Side-chain replacements in a nanobody against a C-type lectin domain

The target was a C-type lectin domain-containing protein from a laurasiatherian mammal, possibly just one domain of it.

Target sequence: MACQKRPSGHLVSVLSGAEGSFVASLVKNNLKTLSDVWIGLHDPTEGSEPNASGWEWSSTDVLNYVAWERNPATVSNPGYCGSLSRSSGYLRWRDYNCYVKLPYVCKFKD

Starting nanobody: QVQLQESGGGLVQAGDSLRLSCAASGRPVSTLGMGWFRQAPGKEREFVAASWTTTTYADSVKGRFTISRNNAKNTVYLQMNSLKPEDTAVYYCVALSLGYDYSLNVLVIELYWGQGTQVTVSS

Predicted complex (target, then binder):
Amino acid sequence: MACQKRPSGHLVSVLSGAEGSFVASLVKNNLKTLSDVWIGLHDPTEGSEPNASGWEWSSTDVLNYVAWERNPATVSNPGYCGSLSRSSGYLRWRDYNCYVKLPYVCKFKD
Amino acid sequence: QVQLQESGGGLVQAGDSLRLSCAASGRPVSTLGMGWFRQAPGKEREFVAASWTTTTYADSVKGRFTISRNNAKNTVYLQMNSLKPEDTAVYYCVALSLGYDYSLNVLVIELYWGQGTQVTVSS
């Protein structure tokens, strides 16, 4: 399990525009990758809830702030995991195939 | 792997100065990106200052707050001058580490958060 080396570890959640900009800058400056980057966003209902309402943070933070590059409910064959979109400068989210190996961001709380 | 302990918060009057400390253990701060966030009651957590590749500040604190470190003490500081009631918040220290997931053969960004220290600025 990613990020589970401590009980408080989770894939990062993005709960505001300021936090999103911060995480984007970390990815841009530290990973030097040509790929998307995993965050803790996923849809365990695999699209069975209308209007993309099945998406949630693995951290269990409330999903109020959204930054989708495109609404996954409008996609005919969506992925069910969420990534930071490289083409958006990591500021927007993309529904993505959960089985792709990507770099990722962990958050650990005390 | 990394633990952070904030201290130095308290109740002060507007115009006062206060220095927050963040003692790190587990890793030298010289190998980490370090920063500060804050969260006021009923508001979302906001960025304050960071010393990652460069030093940056939120617009609301530029010129008043300074981030610094003492590598020998493994400690990071936030010097807060000319405090305002709007600066009232819980202040969190954050550490950035680059890791590697050998099972997936990918790089990982690891963020470690402290428990926070309360700063209250009375008018």
């Amino acid at each position: 399990m990613a990020c589970q080396k401590r009980p408080s570890g989770h894939l990062v959640s993005v709960l505001s525009g300021a936090e999103g900009s911060f995480v984007a800058s970390l990815v841009k400056n530290n990973l030097k990758t040509l790929s998307d980057v995993w965050i803790g966003l996923h849809d365990p209902t695999e699209g069975s809830e209308p209007n993309a309402s099945g998406w949630e943070w693995s951290s269990t933070d409330v999903l109020n702030y959204v930054a989708w590059e495109r609404n996954p409910a409008t996609v005919s064959n969506p992925g069910y995991c969420g990534s930071l979109s490289r083409s958006s400068g990591y500021l927007r989210w993309r529904d993505y195939n959960c089985y792709v190996k990507l770099p990722y961001v962990c958050k650990f709380k005390d | 792997q990394v633990q952070l302990q904030e201290s130095g918060g308290g109740l002060v009057q507007a115009g006062d100065s206060l220095r927050l400390s963040c003692a790190a253990s587990g890793r030298p701060v010289s190998t980490l990106g370090m920063g500060w966030f804050r969260q006021a009651p009923g508001k979302e957590r906001e960025f304050v200052a960071a010393s990652w590749t460069t030093t940056t500040y939120a617009d609301s604190v530029k010129g008043r707050f300074t981030i610094s470190r003492n590598n020998a003490k493994n400690t990071v500081y936030l010097q807060m001058n000319s405090l305002k009631p709007e600066d009232t918040a819980v202040y969190y220290c954050v550490a950035l580490s680059l890791g590697y997931d050998y099972s997936l053969n990918v790089l990982v960004i690891e963020l470690y958060w402290g428990q926070g220290t309360q700063v209250t600025v009375s008018s």

The site comprised a target helix bearing F22, L26, V27 and N30, the adjoining L31, and a strand from Y104 to K109, with loop residues such as K5 nearby. The nanobody's third complementarity-determining region (CDR3) paired with that strand through backbone hydrogen bonds. Numbering is sequential along each chain and follows no antibody scheme.

All structures and binding outcomes here were predicted by computer, and none was measured in an experiment. Each mutant was made from, and compared with, the best design so far, called the template.

1. L96V scored above the starting design and became the template. This CDR3 position rested against L26 of the target helix both as leucine and as the shorter valine. Elsewhere, binder R45 no longer lay close to target K107. Separating those positive charges may have helped, as may valine's preference for an extended backbone, but the unchanged local contact did not explain the gain.

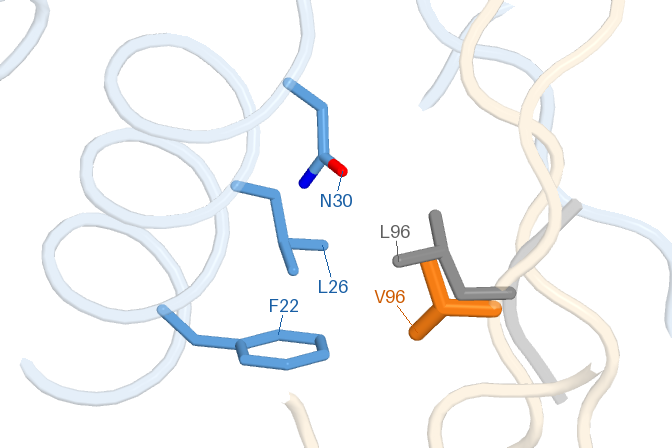
L96V is shown near target F22, L26 and N30, with the old side chain gray, the new one orange and target residues blue. Dashes in these pictures mark polar contacts in a single prediction; the text goes by what most predictions agree on, which may be fewer bonds.

2. The double mutant L104I/Y112W fell far below the template. In CDR3, binder L104 had only grazed target K101 and Y104, while binder Y112 had lain against target F108. The mutant could not be placed reliably on the target. Tryptophan's larger ring or isoleucine's branching near the backbone might have been hard to accommodate, but their effects could not be separated.

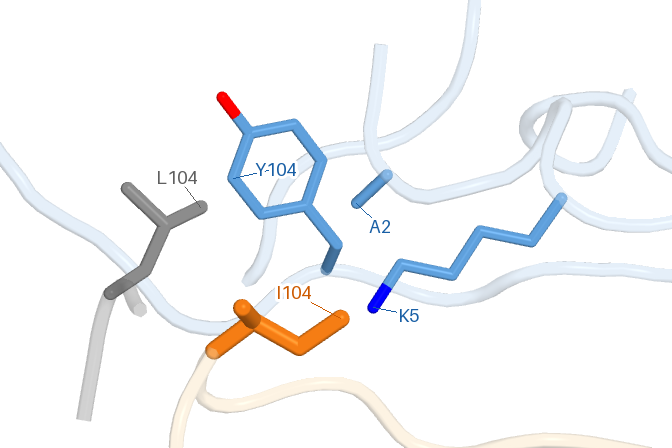
L104I is shown with target A2, K5 and Y104.

3. I109L scored about level with the template and was not kept. Binder I109 sat in the paired stretch of CDR3, with its backbone bonded to target Y104 and C106 and its side chain among target L26, V27, L31 and V105. Leucine preserved all this and also reached target N30. Binder V106 gained a contact with target K101, while binder L107 lost its packing against target L31. The hydrophobic patch apparently accepted either isomer.

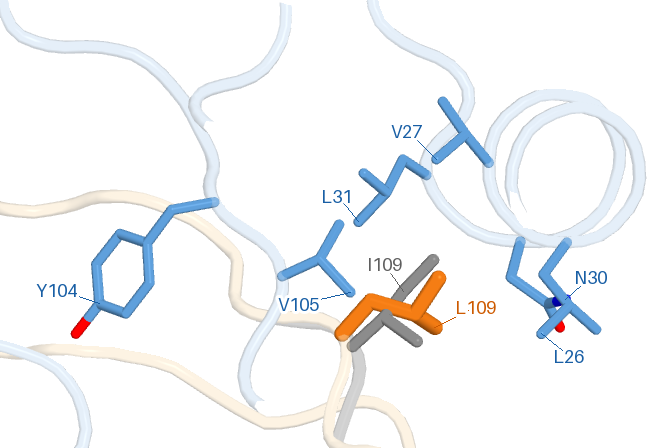
I109L appears among target L26, V27, N30, L31 and V105.

4. With I109V/L111V, the design dropped far below the template. Like I109, binder L111 had combined strand pairing with side-chain packing, bonding to the backbone of target C106 and F108 while touching F22, L26 and V105. No dependable binding arrangement emerged for the mutant. Removing a carbon from each side chain may have left this hydrophobic surface underfilled, though neither replacement was tested alone.

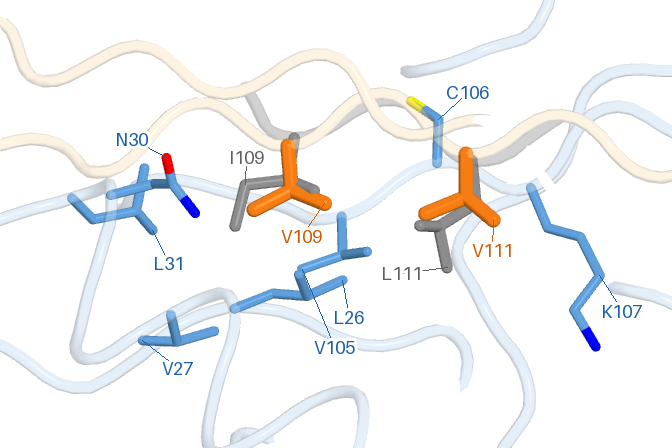
I109V/L111V is overlaid on the template's pose near target L26, V27, L31 and V105.

5. I109M also scored far below the template. Methionine is hydrophobic, yet putting it in place of the isoleucine that met target L26, V27, L31 and V105 left the complex uncertain. Since leucine had been tolerated, the patch probably favored a compact, branched shape over a long, flexible chain.

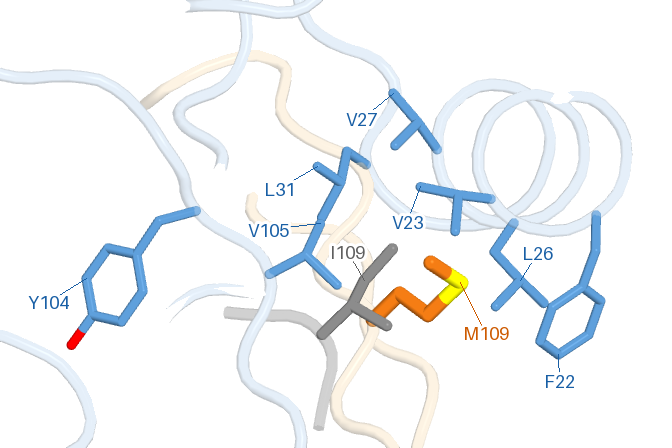
I109M is overlaid on the template's pose beside target L26, V27, L31 and V105.

6. L111R came out far below the template. The binder's leucine had nestled against target F22, L26 and V105, all nonpolar, and the arginine mutant had no reliable placement. Burying a charge is costly without a partner to replace the surrounding water, and arginine's length may have added crowding.

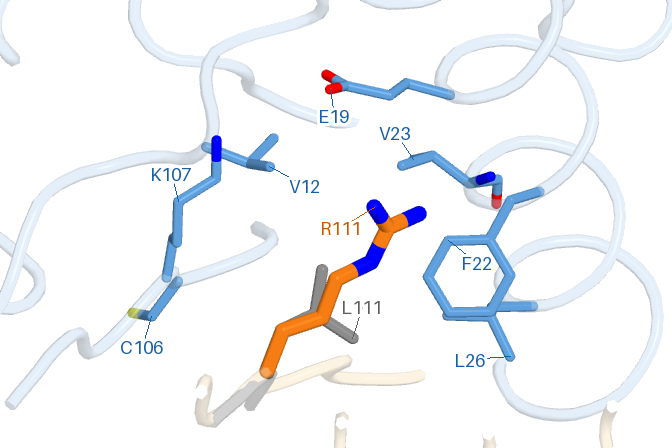
L111R is laid onto the template's pose with target E19, F22, V23 and L26.

7. V106I/E110D, two conservative replacements in CDR3, scored far below the template. Binder V106 had touched target L102, P103 and Y104, and binder E110 had formed a salt bridge with target K5 while leaning on F108. The mutant's contacts were too uncertain to read. Aspartate keeps the charge but might not reach the lysine, and isoleucine might crowd its neighbors; either or both could have been responsible.

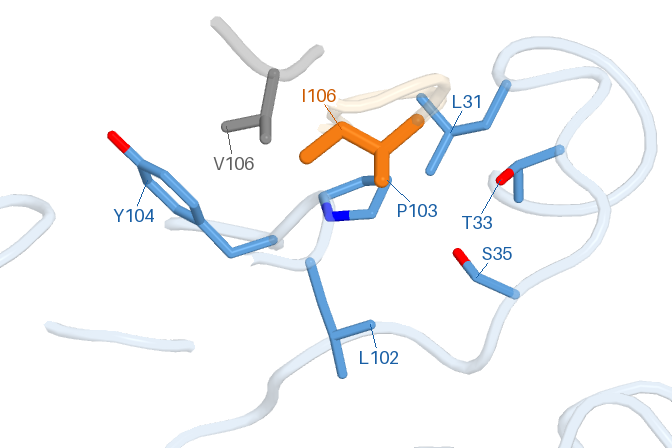
V106I is superimposed on the template's pose near target L102, P103 and Y104.

8. The charge reversal E110K put the design far below the template. It removed the binder carboxylate that had paired with target K5 and introduced a positive charge in its place. No trustworthy model of the complex resulted, but trading attraction for repulsion was a plausible cause.

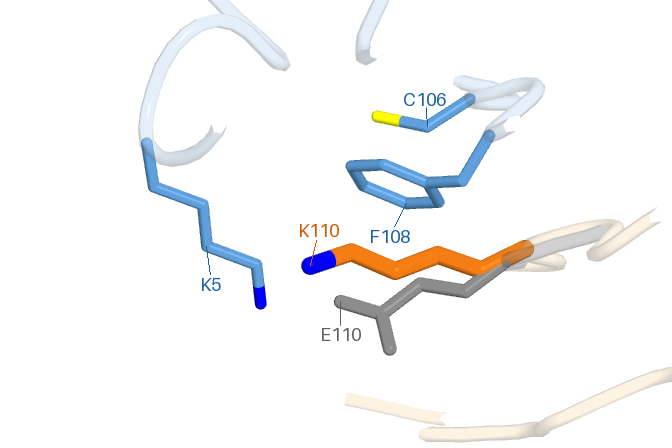
E110K is laid onto the template's pose beside target K5, C106 and F108.

9. L104Y roughly tied with the template, so leucine stayed. Where the binder's leucine had brushed target K101 and Y104, the new tyrosine settled against target K101. An aromatic ring can lie along a lysine's carbon chain, but the firmer contact brought no predicted benefit, suggesting that this position was peripheral.

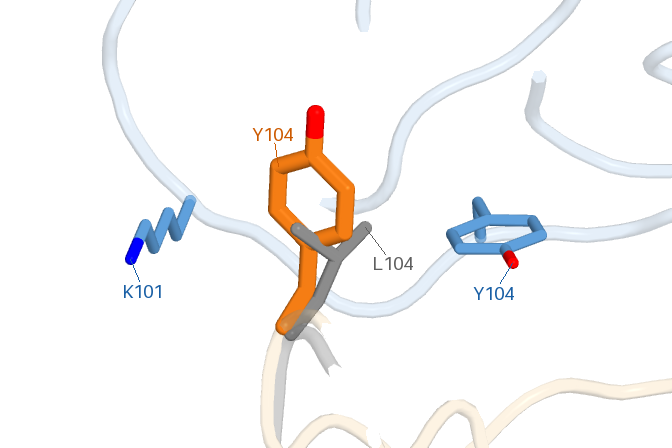
Binder replacement L104Y is shown with target K101 and Y104.

10. For D101M, the score was far below the template's. Binder D101, in CDR3, had both hydrogen-bonded to target Y104 and packed against it. The methionine mutant found no convincing position on the target. A short polar side chain seemed to suit this spot, and it may also have helped hold the loop in shape.

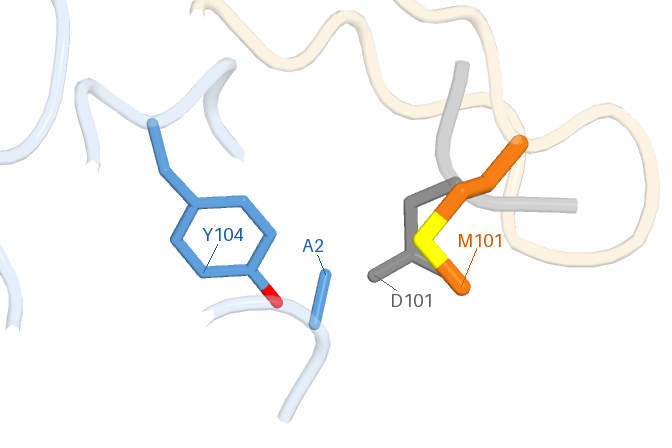
D101M is shown beside target A2 and Y104.

11. L98A/D101P scored below the template. In CDR3, binder L98 had only skimmed target N30 and L31, and alanine now rested on N30. Proline lost the aspartate's hydrogen bond to target Y104 and made no consistent target contact. Binder V106 also lost target L102 and P103, and binder I109 lost target L31, suggesting a shifted loop. The contacts did not explain why this pair cost less than D101M, or how the cost was shared.

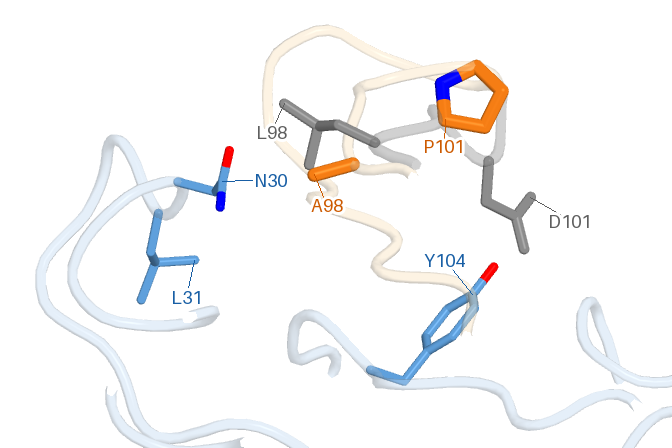
L98A/D101P appears with target N30, L31 and Y104.

12. L111I scored above the template and was carried forward alongside L96V. Isoleucine touched the same target residues as leucine, F22, L26 and V105, and kept the backbone bonds to target C106 and F108. The contacts alone therefore gave no reason for the gain. Isoleucine branches at its beta carbon, which favors strand geometry, so it may have steadied the pairing without giving up hydrophobic volume.

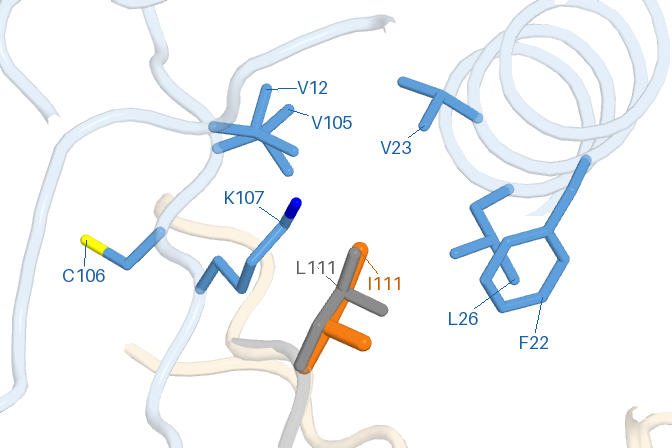
L111I is shown among target F22, L26, V105 and C106.

13. V106G landed far below the new template. Glycine removed the binder side chain that had covered target L102, P103 and Y104, and the nanobody's placement became unreliable. The lost packing may have been compounded by extra backbone freedom just ahead of the paired stretch of CDR3.

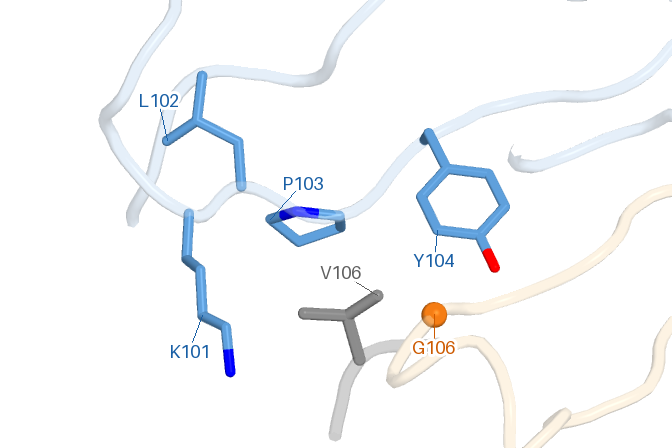
V106G is shown near target K101, L102, P103 and Y104.

14. The mutant I109F scored below the template. Phenylalanine retained the contacts with target L26, V27, L31 and V105, kept the backbone bonds, and added target N30. Leucine had reached the same partners without a penalty, so the difference probably lay in how the broad, flat ring fitted. Touching more residues did not mean better predicted binding.

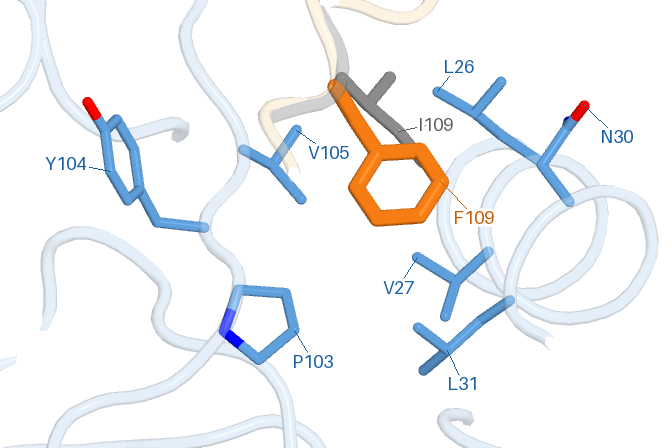
I109F appears beside target L26, V27, N30, L31 and V105.

15. D101K/I111F finished far below the template. The binder's aspartate had bonded to target Y104, and its isoleucine had fitted against target F22, L26 and V105; the mutant yielded no dependable complex. The result agreed with the earlier losses on replacing D101, but a bulky ring at binder position 111 could also have contributed.

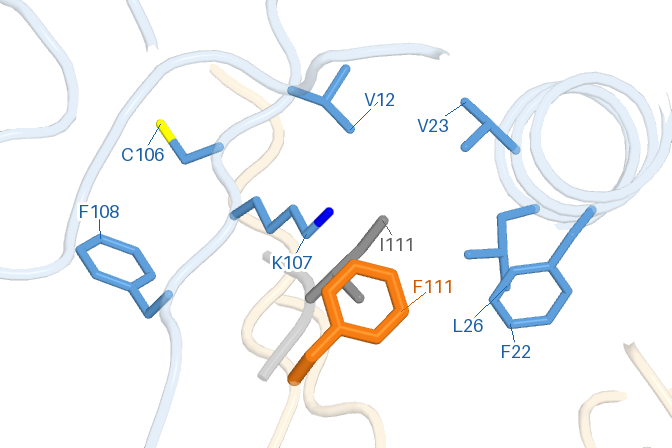
I111F is shown with target F22, V23, L26, C106 and F108.

16. L98I/L107D rose above the template, and both replacements were kept. Binder I98 lay against target N30, where leucine had made only glancing contact with N30 and L31. Binder D107, like the leucine before it, touched target L31 and bonded to the backbone of target Y104. Binder Y112 lost a contact with target R6. Firmer packing at 98 may have helped, and the charge at 107 may have remained exposed to water, but neither replacement could be credited alone.

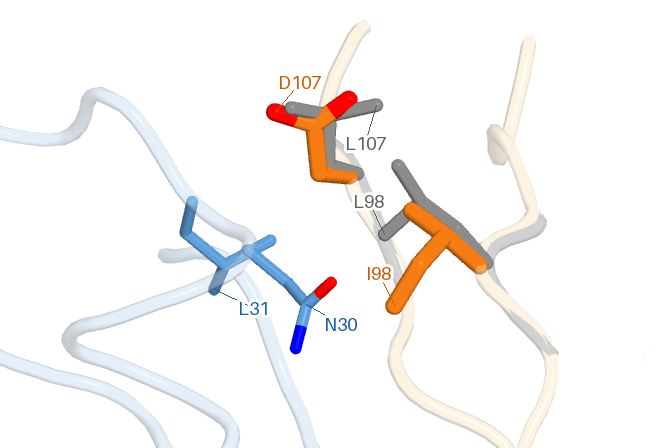
L98I/L107D is shown next to target N30 and L31.

The best design overall carried L96V/L98I/L107D/L111I. It scored far above the starting nanobody, and its interface was predicted with confidence.

Final sequence: QVQLQESGGGLVQAGDSLRLSCAASGRPVSTLGMGWFRQAPGKEREFVAASWTTTTYADSVKGRFTISRNNAKNTVYLQMNSLKPEDTAVYYCVAVSIGYDYSLNVDVIEIYWGQGTQVTVSS

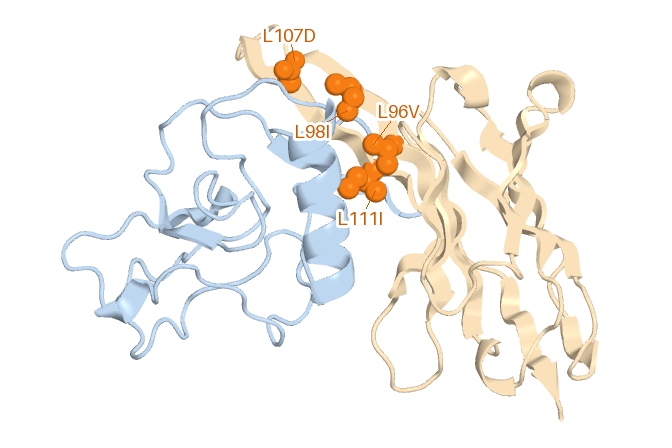
The whole final complex is shown with the target pale blue, the binder pale orange and the side chains that differ from the start as orange spheres.

For this target, the predictions favored a binder that paired with the target strand, using the backbone of binder residues 107, 109, 111 and 113 to meet target Y104, C106, F108 and D110. Binder positions 109 and 111 called for medium-sized, branched hydrophobic side chains against the helix and target V105. Isoleucine and leucine both served at 109, and isoleucine was preferred at 111. Binder F37, W52 and V94, never varied, also covered target F22.

Around that core, the predictions favored keeping binder E110 opposite target K5, binder D101 bonded to target Y104, and binder V106 against target L102, P103 and Y104. Valine was preferred at binder position 96, and I98 with D107 was supported as a pair, while position 104 accepted leucine or tyrosine.

The changes to avoid, on this computed evidence, were a positive charge at binder position 110 or 111, methionine or phenylalanine at 109, glycine at 106, loss of the aspartate at 101, and shortening 109 and 111 together. Even the conservative pairs V106I/E110D and L104I/Y112W were strongly disfavored, so chemical similarity alone was a poor guide to predicted fit.